The target was thioredoxin from Natronomonas, a member of a family of small proteins that reduce disulfide bonds. The site of interest ran from the tryptophan beside its active-site cysteines, across neighboring loops, to a strand, mixing exposed backbone and nonpolar side chains with positively charged arginines.

Target sequence: MSVTLKDFYADWCGPCKTQDPILEELAEDYPDVEFDKVDVDSEQDVANEYQVRSLPTLIVENDQGVVERFVGVTQRDDLETALGDAGA

The starting design, a 90-residue minibinder: RSLLEELVDALREYGIIVDDDTYRALEEAQDDPEDLAEALYEQYGDYEDPDDVFRQIEDMLDDMENDPYSPHPYMFRRIRDALRRLRRRR

The predicted pose of the binder on its target:
Amino acid sequence: MSVTLKDFYADWCGPCKTQDPILEELAEDYPDVEFDKVDVDSEQDVANEYQVRSLPTLIVENDQGVVERFVGVTQRDDLETALGDAGA
Amino acid sequence: RSLLEELVDALREYGIIVDDDTYRALEEAQDDPEDLAEALYEQYGDYEDPDDVFRQIEDMLDDMENDPYSPHPYMFRRIRDALRRLRRRR
Repeated sequence: MSVTLKDFYADWCGPCKTQDPILEELAEDYPDVEFDKVDVDSEQDVANEYQVRSLPTLIVENDQGVVERFVGVTQRDDLETALGDAGA
Repeated sequence: RSLLEELVDALREYGIIVDDDTYRALEEAQDDPEDLAEALYEQYGDYEDPDDVFRQIEDMLDDMENDPYSPHPYMFRRIRDALRRLRRRR
């Protein structure tokens, strides 16, 4: 089961800076999860595909599709629940 | 600094995406708070599940109304009130 957490961000996004350290610490405990950073300014097609309208947006997905979508700064506990649901 | 520039900066600071089409729609409002609210409503209302984005925009507008360093706090209140009226008409 391949689990990915997509982090939609931009350099101009203030709340993304609050989210970044949360994700950095989380990644240390989930080495089998792919943490995919998507810059919405350079990857607009991906942001449109996932209908991202505000940042940060975090999407947890696996081989079967999107498991959970979070809009705004999201704390570790909620992310861990979604990663477990995805099979991590 | 113009109302447009302050609005766009605030939207981006709160993590709200302002793409080129959205920027043009806001620019065409010519700093009129009623027309700015209509542009916000039309641009962000066309997406699936727009209520989260509108709540973020209204929260931002509330914060800008209360910002002692903003040159346009009354205008942000007018934009917020107009946006709320447009949302209630749905």

All the structures here were computed, and each change in binding describes how a prediction rated that variant's interface, with nothing measured. Every trial edited the best design so far, called the parent sequence, and was compared with it. The starting design could not be placed reliably on the target.

## Trial 1: D52A

The first edit replaced Asp52, in the binder's fourth helix, with alanine. Without a dependable starting pose, the aspartate had no known partners. Predicted affinity was essentially unchanged, and the edit was dropped. Ala52 made no consistent target contact, so removing this charge seemed insufficient by itself.

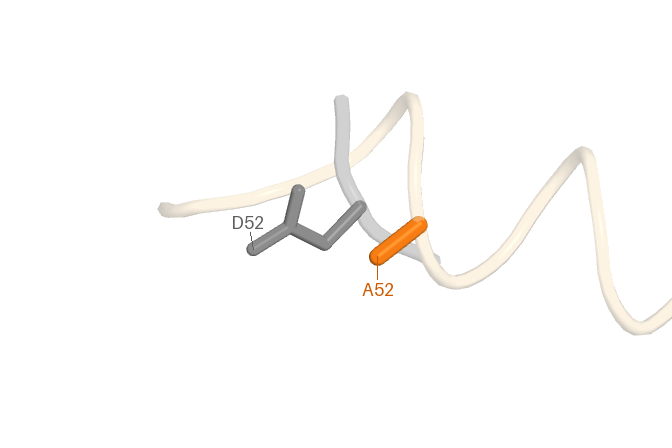
D52A, with the old side chain gray and the new one orange; target residues, blue in close-ups, are too distant to appear here. Only one of the repeated predictions is pictured each time, with dashes for its possible hydrogen bonds; the text follows the consensus of the predictions, so the two can differ.

## Trial 2: R88A

Arg88, in the binder's fifth helix and likewise without assignable contacts, became alanine. The calculation had no real preference, and the parent sequence stayed. The binder's placement remained uncertain, leaving no interface to interpret.

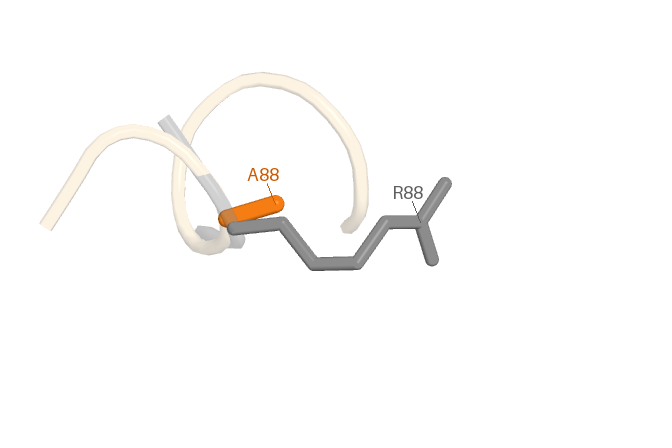
R88A, with no target residue near enough to draw.

## Trial 3: Q43A

Alanine next replaced Gln43 in the binder's third helix, whose partners were also unknown. The variant performed about the same in silico and was set aside. It still had no well-defined position on the target.

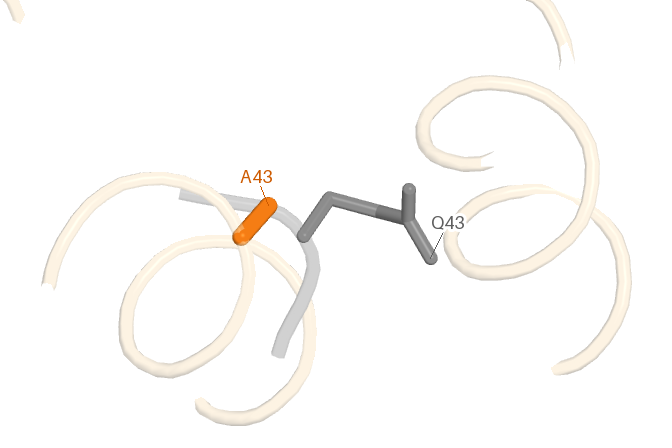
Q43A, with no target residue within drawing range.

## Trial 4: E48P and D52A

This trial combined proline in place of the binder's loop residue Glu48 with alanine in place of Asp52. Neither acid had an established contact. The pair was predicted to bind better, and both edits entered the parent sequence.

The binder now had a defined pose, with Pro48 against the target's Gln51 and Ala52 against its Val71. Proline may have stiffened the loop, while alanine offered valine a nonpolar neighbor. Since D52A alone had made little difference, the gain needed the proline, either by itself or in combination.

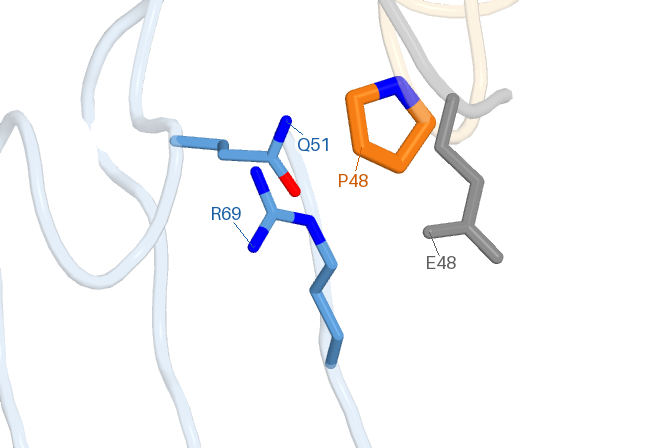
E48P near the target's Gln51 and Arg69, with the old binder laid onto the new pose.

## Trial 5: Q56T

Gln56, in the binder's fourth helix, hydrogen-bonded to the target's Ser54 and the backbone of its Leu55. Changing it to threonine left the design about equal by the score, and glutamine stayed. The shorter Thr56 had no lasting contact with the target, which suggested that those bonds contributed little at this stage.

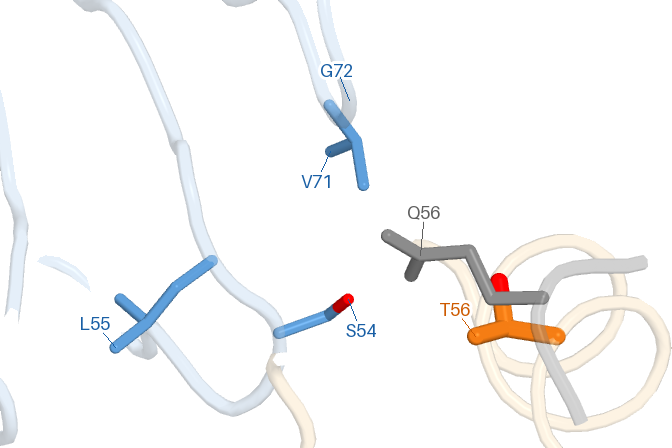
Q56T with the target's Ser54, Leu55, Val71 and Gly72.

## Trial 6: V53S

In the same helix, the binder's Val53 only grazed the target's Ser54. With serine in its place, predicted affinity increased, and the edit was carried forward.

Ser53 formed a hydrogen bond to Ser54. A small hydroxyl group probably suited this spot because it gave the target's serine a polar partner, which valine's methyl groups could not provide.

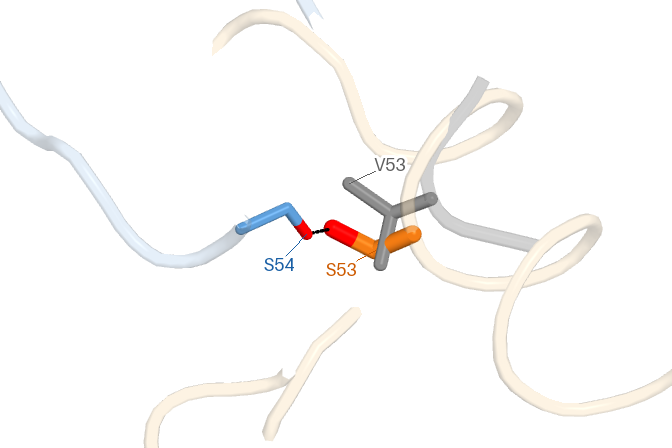
V53S beside the target's Ser54.

## Trial 7: Y44W and P48Y

The binder's Tyr44, which lay against the target's Arg53 from the third helix, became tryptophan. Its Pro48, by now resting on the target's Gln51 and Arg69, became tyrosine. The calculation disfavored the pair, and neither edit was kept.

Trp44 still met Arg53, but Tyr48 retained only Arg69. The binder's Tyr47 left Gln51 and gained a hydrogen bond to the Arg53 backbone, while its Asp49 lost a salt bridge to Arg69. Either extra bulk or the loss of proline's rigidity could have rearranged the loop.

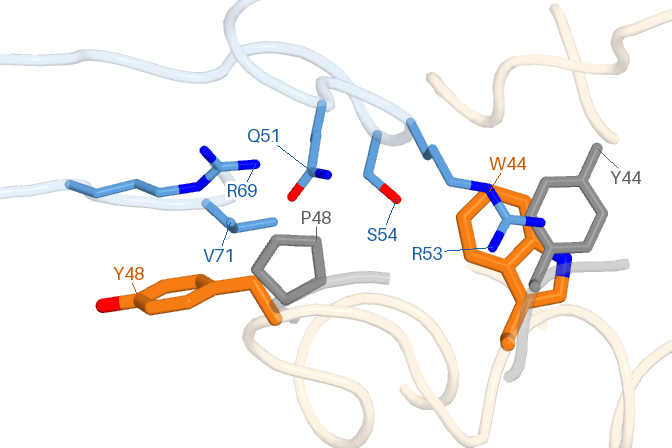
P48Y and Y44W with the target's Gln51, Arg53, Ser54, Arg69 and Val71.

## Trial 8: Y44V

The binder's Tyr44, packed against the target's Arg53, was now changed alone, to valine. This variant outperformed the parent sequence in silico and replaced it.

Val44 made only glancing contact with Arg53, but the binder's Tyr47 gained packing against the target's Val52. The smaller side chain may have left room for the adjoining loop to settle, outweighing the direct contact it gave up.

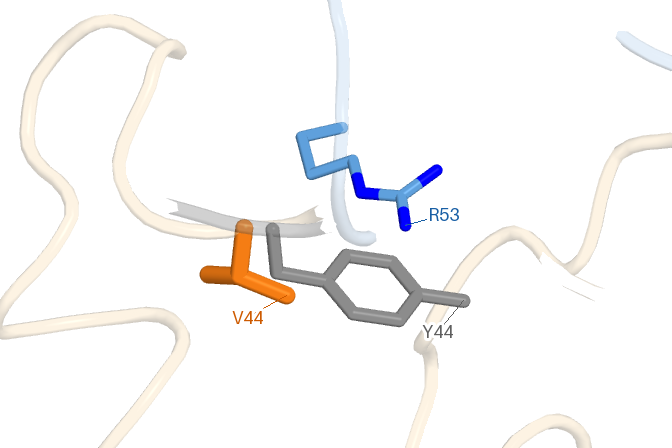
Y44V beside the target's Arg53.

## Trial 9: A52G

The binder's Ala52 sat against the target's Val71, and an edit to glycine removed its methyl group. Predicted affinity decreased sharply, so alanine was retained.

Gly52 hardly reached Val71, and the salt bridge from the binder's Asp49 to the target's Arg69 disappeared. The methyl group likely supplied useful hydrophobic packing. Glycine also tends to destabilize helices, which may have added to the cost.

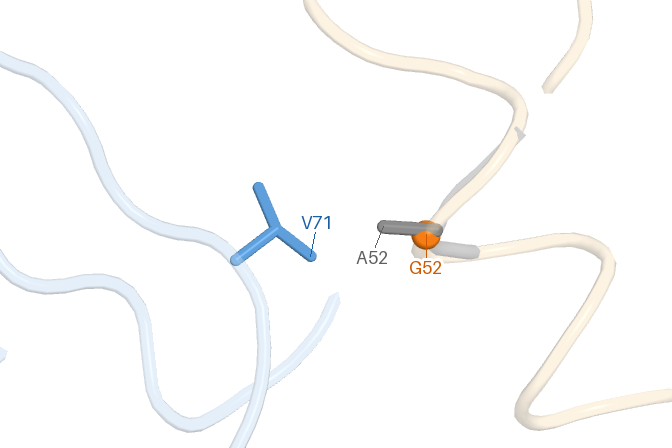
A52G next to the target's Val71.

## Trial 10: R12N and E13K

In the binder's first helix, Arg12 became asparagine and Glu13 became lysine. Arg12 had leaned on the target's Trp12, while Glu13 shared a backbone-to-backbone hydrogen bond with the target's Gly14. The variant was predicted to bind worse and was discarded.

Both contacts survived, but others shifted. The binder's Gln43 lost its backbone hydrogen bond to the target's Arg53, and its Tyr47 exchanged packing on the target's Gln51 and Val52 for a hydrogen bond to Arg53. The binder may have seated differently, though neither edit could be singled out.

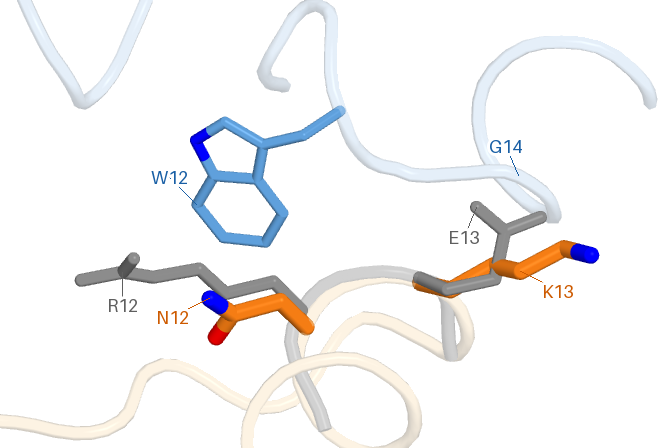
E13K and R12N with the target's Trp12 and Gly14.

## Trial 11: Y14R

Arginine replaced Tyr14, a residue of the binder's first helix that brushed the target's Pro15 and Leu55. The result was far inferior by the score, and tyrosine stayed.

Arg14 touched the same residues just as lightly. Elsewhere, the backbones of the binder's Ile17 and Gln43 lost their hydrogen bonds to the target's Arg53, and its Tyr47 came off the target's Gln51. A charge may have been poorly tolerated in these nonpolar surroundings, or the ring may have supported the binder's own fold.

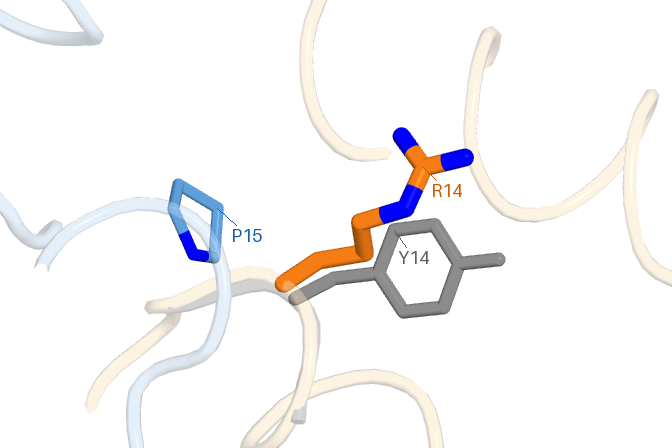
Y14R near the target's Pro15.

## Trial 12: E13H and V44Y

The binder's Glu13, bonded through its backbone to the target's Gly14, became histidine, while its Val44, just touching the target's Arg53, reverted to tyrosine. The combination underperformed in silico and was not adopted.

His13 preserved the backbone bond, and Tyr44 again lay against Arg53. However, the binder's Tyr47 lost the target's Val52, and its Ile17 lost a backbone hydrogen bond to Arg53. Undoing trial 8 could plausibly account for the decline, leaving histidine's effect unknown.

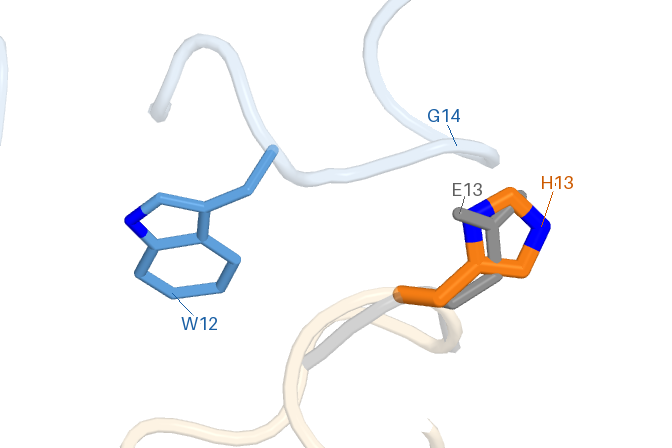
E13H with the target's Trp12 and Gly14.

## Trial 13: D19G and Y47D

Both edits fell in binder loops. Glycine replaced Asp19, which formed a salt bridge with the target's Arg53, and aspartate replaced Tyr47, which covered the target's Gln51, Val52 and Arg53. Predicted affinity decreased, and the parent sequence stood.

Gly19 had no persistent contact. Asp47 still met Arg53 and formed a salt bridge with the target's Arg69, while the binder's Asp49 lost its own. Hydrogen bonds from the binder's Ile17 and Gln43 backbones to Arg53 also vanished. The new charge pair apparently could not repay the losses around Arg53, but the edits were not tested separately.

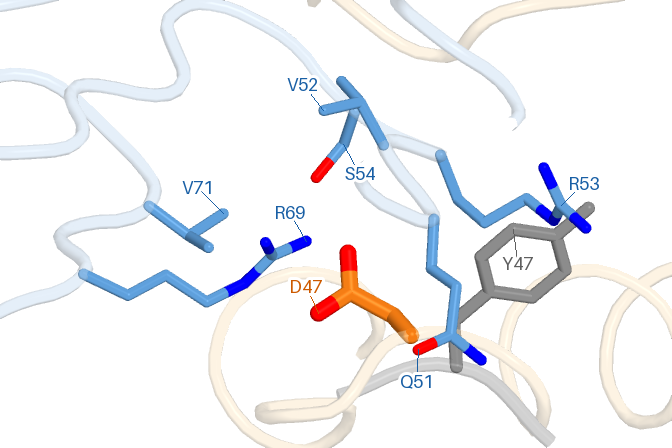
Y47D among target residues including Gln51, Val52, Arg53 and Arg69.

## Trial 14: I16R

Ile16, a binder loop residue in faint contact with the target's Trp12, Arg53 and Ser54, became arginine. The calculation strongly disfavored this edit, and it was dropped.

Arg16 pressed against Arg53, which lost its hydrogen bonds to the binder's Ile17 and Gln43 backbones. The binder's Tyr47 bonded to Arg53 and left the target's Gln51. Placing a long, positive side chain beside the target's arginine probably disturbed the network around it.

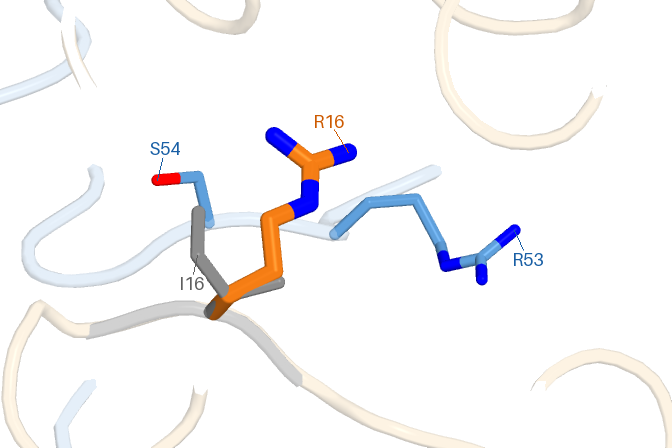
I16R with the target's Arg53 and Ser54.

## Trial 15: Q43M

The binder's Gln43, whose backbone hydrogen-bonded to the target's Arg53, became methionine. The variant was predicted to bind about as well as the parent sequence, which was kept.

Met43 made no stable target contact. The binder's Ile17 also lost a backbone bond to Arg53, and its Tyr47 separated from the target's Gln51 and Val52. The contacts did not explain why these losses cost so little.

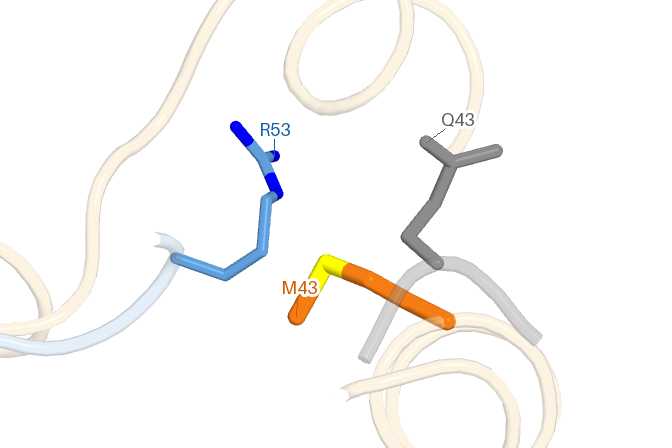
Q43M beside the target's Arg53.

## Trial 16: D49N

The binder's loop residue Asp49, salt-bridged to the target's Arg69, became asparagine, which has a similar shape but no charge. The variant was far superior by the score and became the parent sequence.

Asn49 packed against the target's Arg69 and Val71, and the binder's Gln43 gained hydrogen bonds to the side chain and backbone of the target's Arg53. In exchange, Arg53's side chain lost bonds to the binder's Thr22 and Ile17 backbone, and the binder's Tyr47 left the target's Val52. A neutral amide is generally easier to bury beside valine than a carboxylate, which may have outweighed the salt bridge.

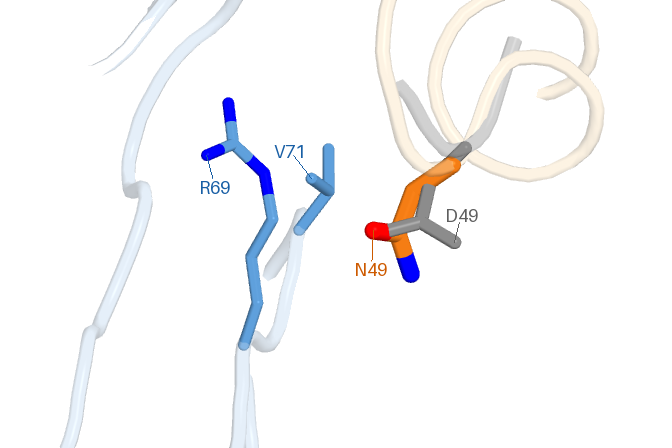
D49N with the target's Arg69 and Val71.

## What this target wants from a binder

The best design came from trial 16 and carried Y44V, E48P, D49N, A52 from the D52A edit, and V53S. It had a confidently modelled interface and was predicted to bind far better than the starting design.

Final sequence: RSLLEELVDALREYGIIVDDDTYRALEEAQDDPEDLAEALYEQVGDYPNPDASFRQIEDMLDDMENDPYSPHPYMFRRIRDALRRLRRRR

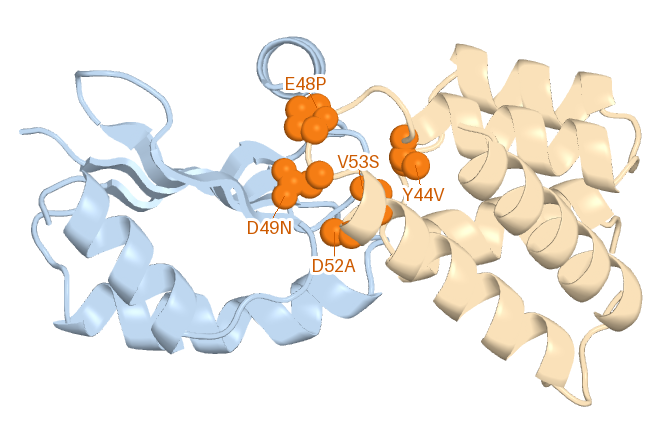
The whole final complex, with the target pale blue, the binder pale orange and side chains that differ from the start as orange spheres.

The predictions favored a binder that surrounded the target's Arg53, with an acid at position 19, an aromatic ring at 47 and hydrogen bonds from Gln43, although that glutamine had been replaceable earlier. The binder's Ile17 paired with the Arg53 backbone and packed against the target's Val40, Val52 and Leu55. Nearby, the backbones of its Glu13 and Gly15 bonded to the target's Gly14 and Leu55, respectively, and its Arg12 rested on the target's Trp12.

Facing the target's Arg69 and Val71, the predictions favored compact, uncharged binder residues: proline at 48, asparagine at 49 and alanine at 52. They also preferred valine to tyrosine at 44, and a small hydrogen-bonding side chain at 53 for the target's Ser54. The bonds from the binder's Gln56 seemed less important.

The clearest things to avoid, by the calculation, were arginine at binder positions 14 or 16, glycine at 52 and aspartate at 49, even with its salt bridge.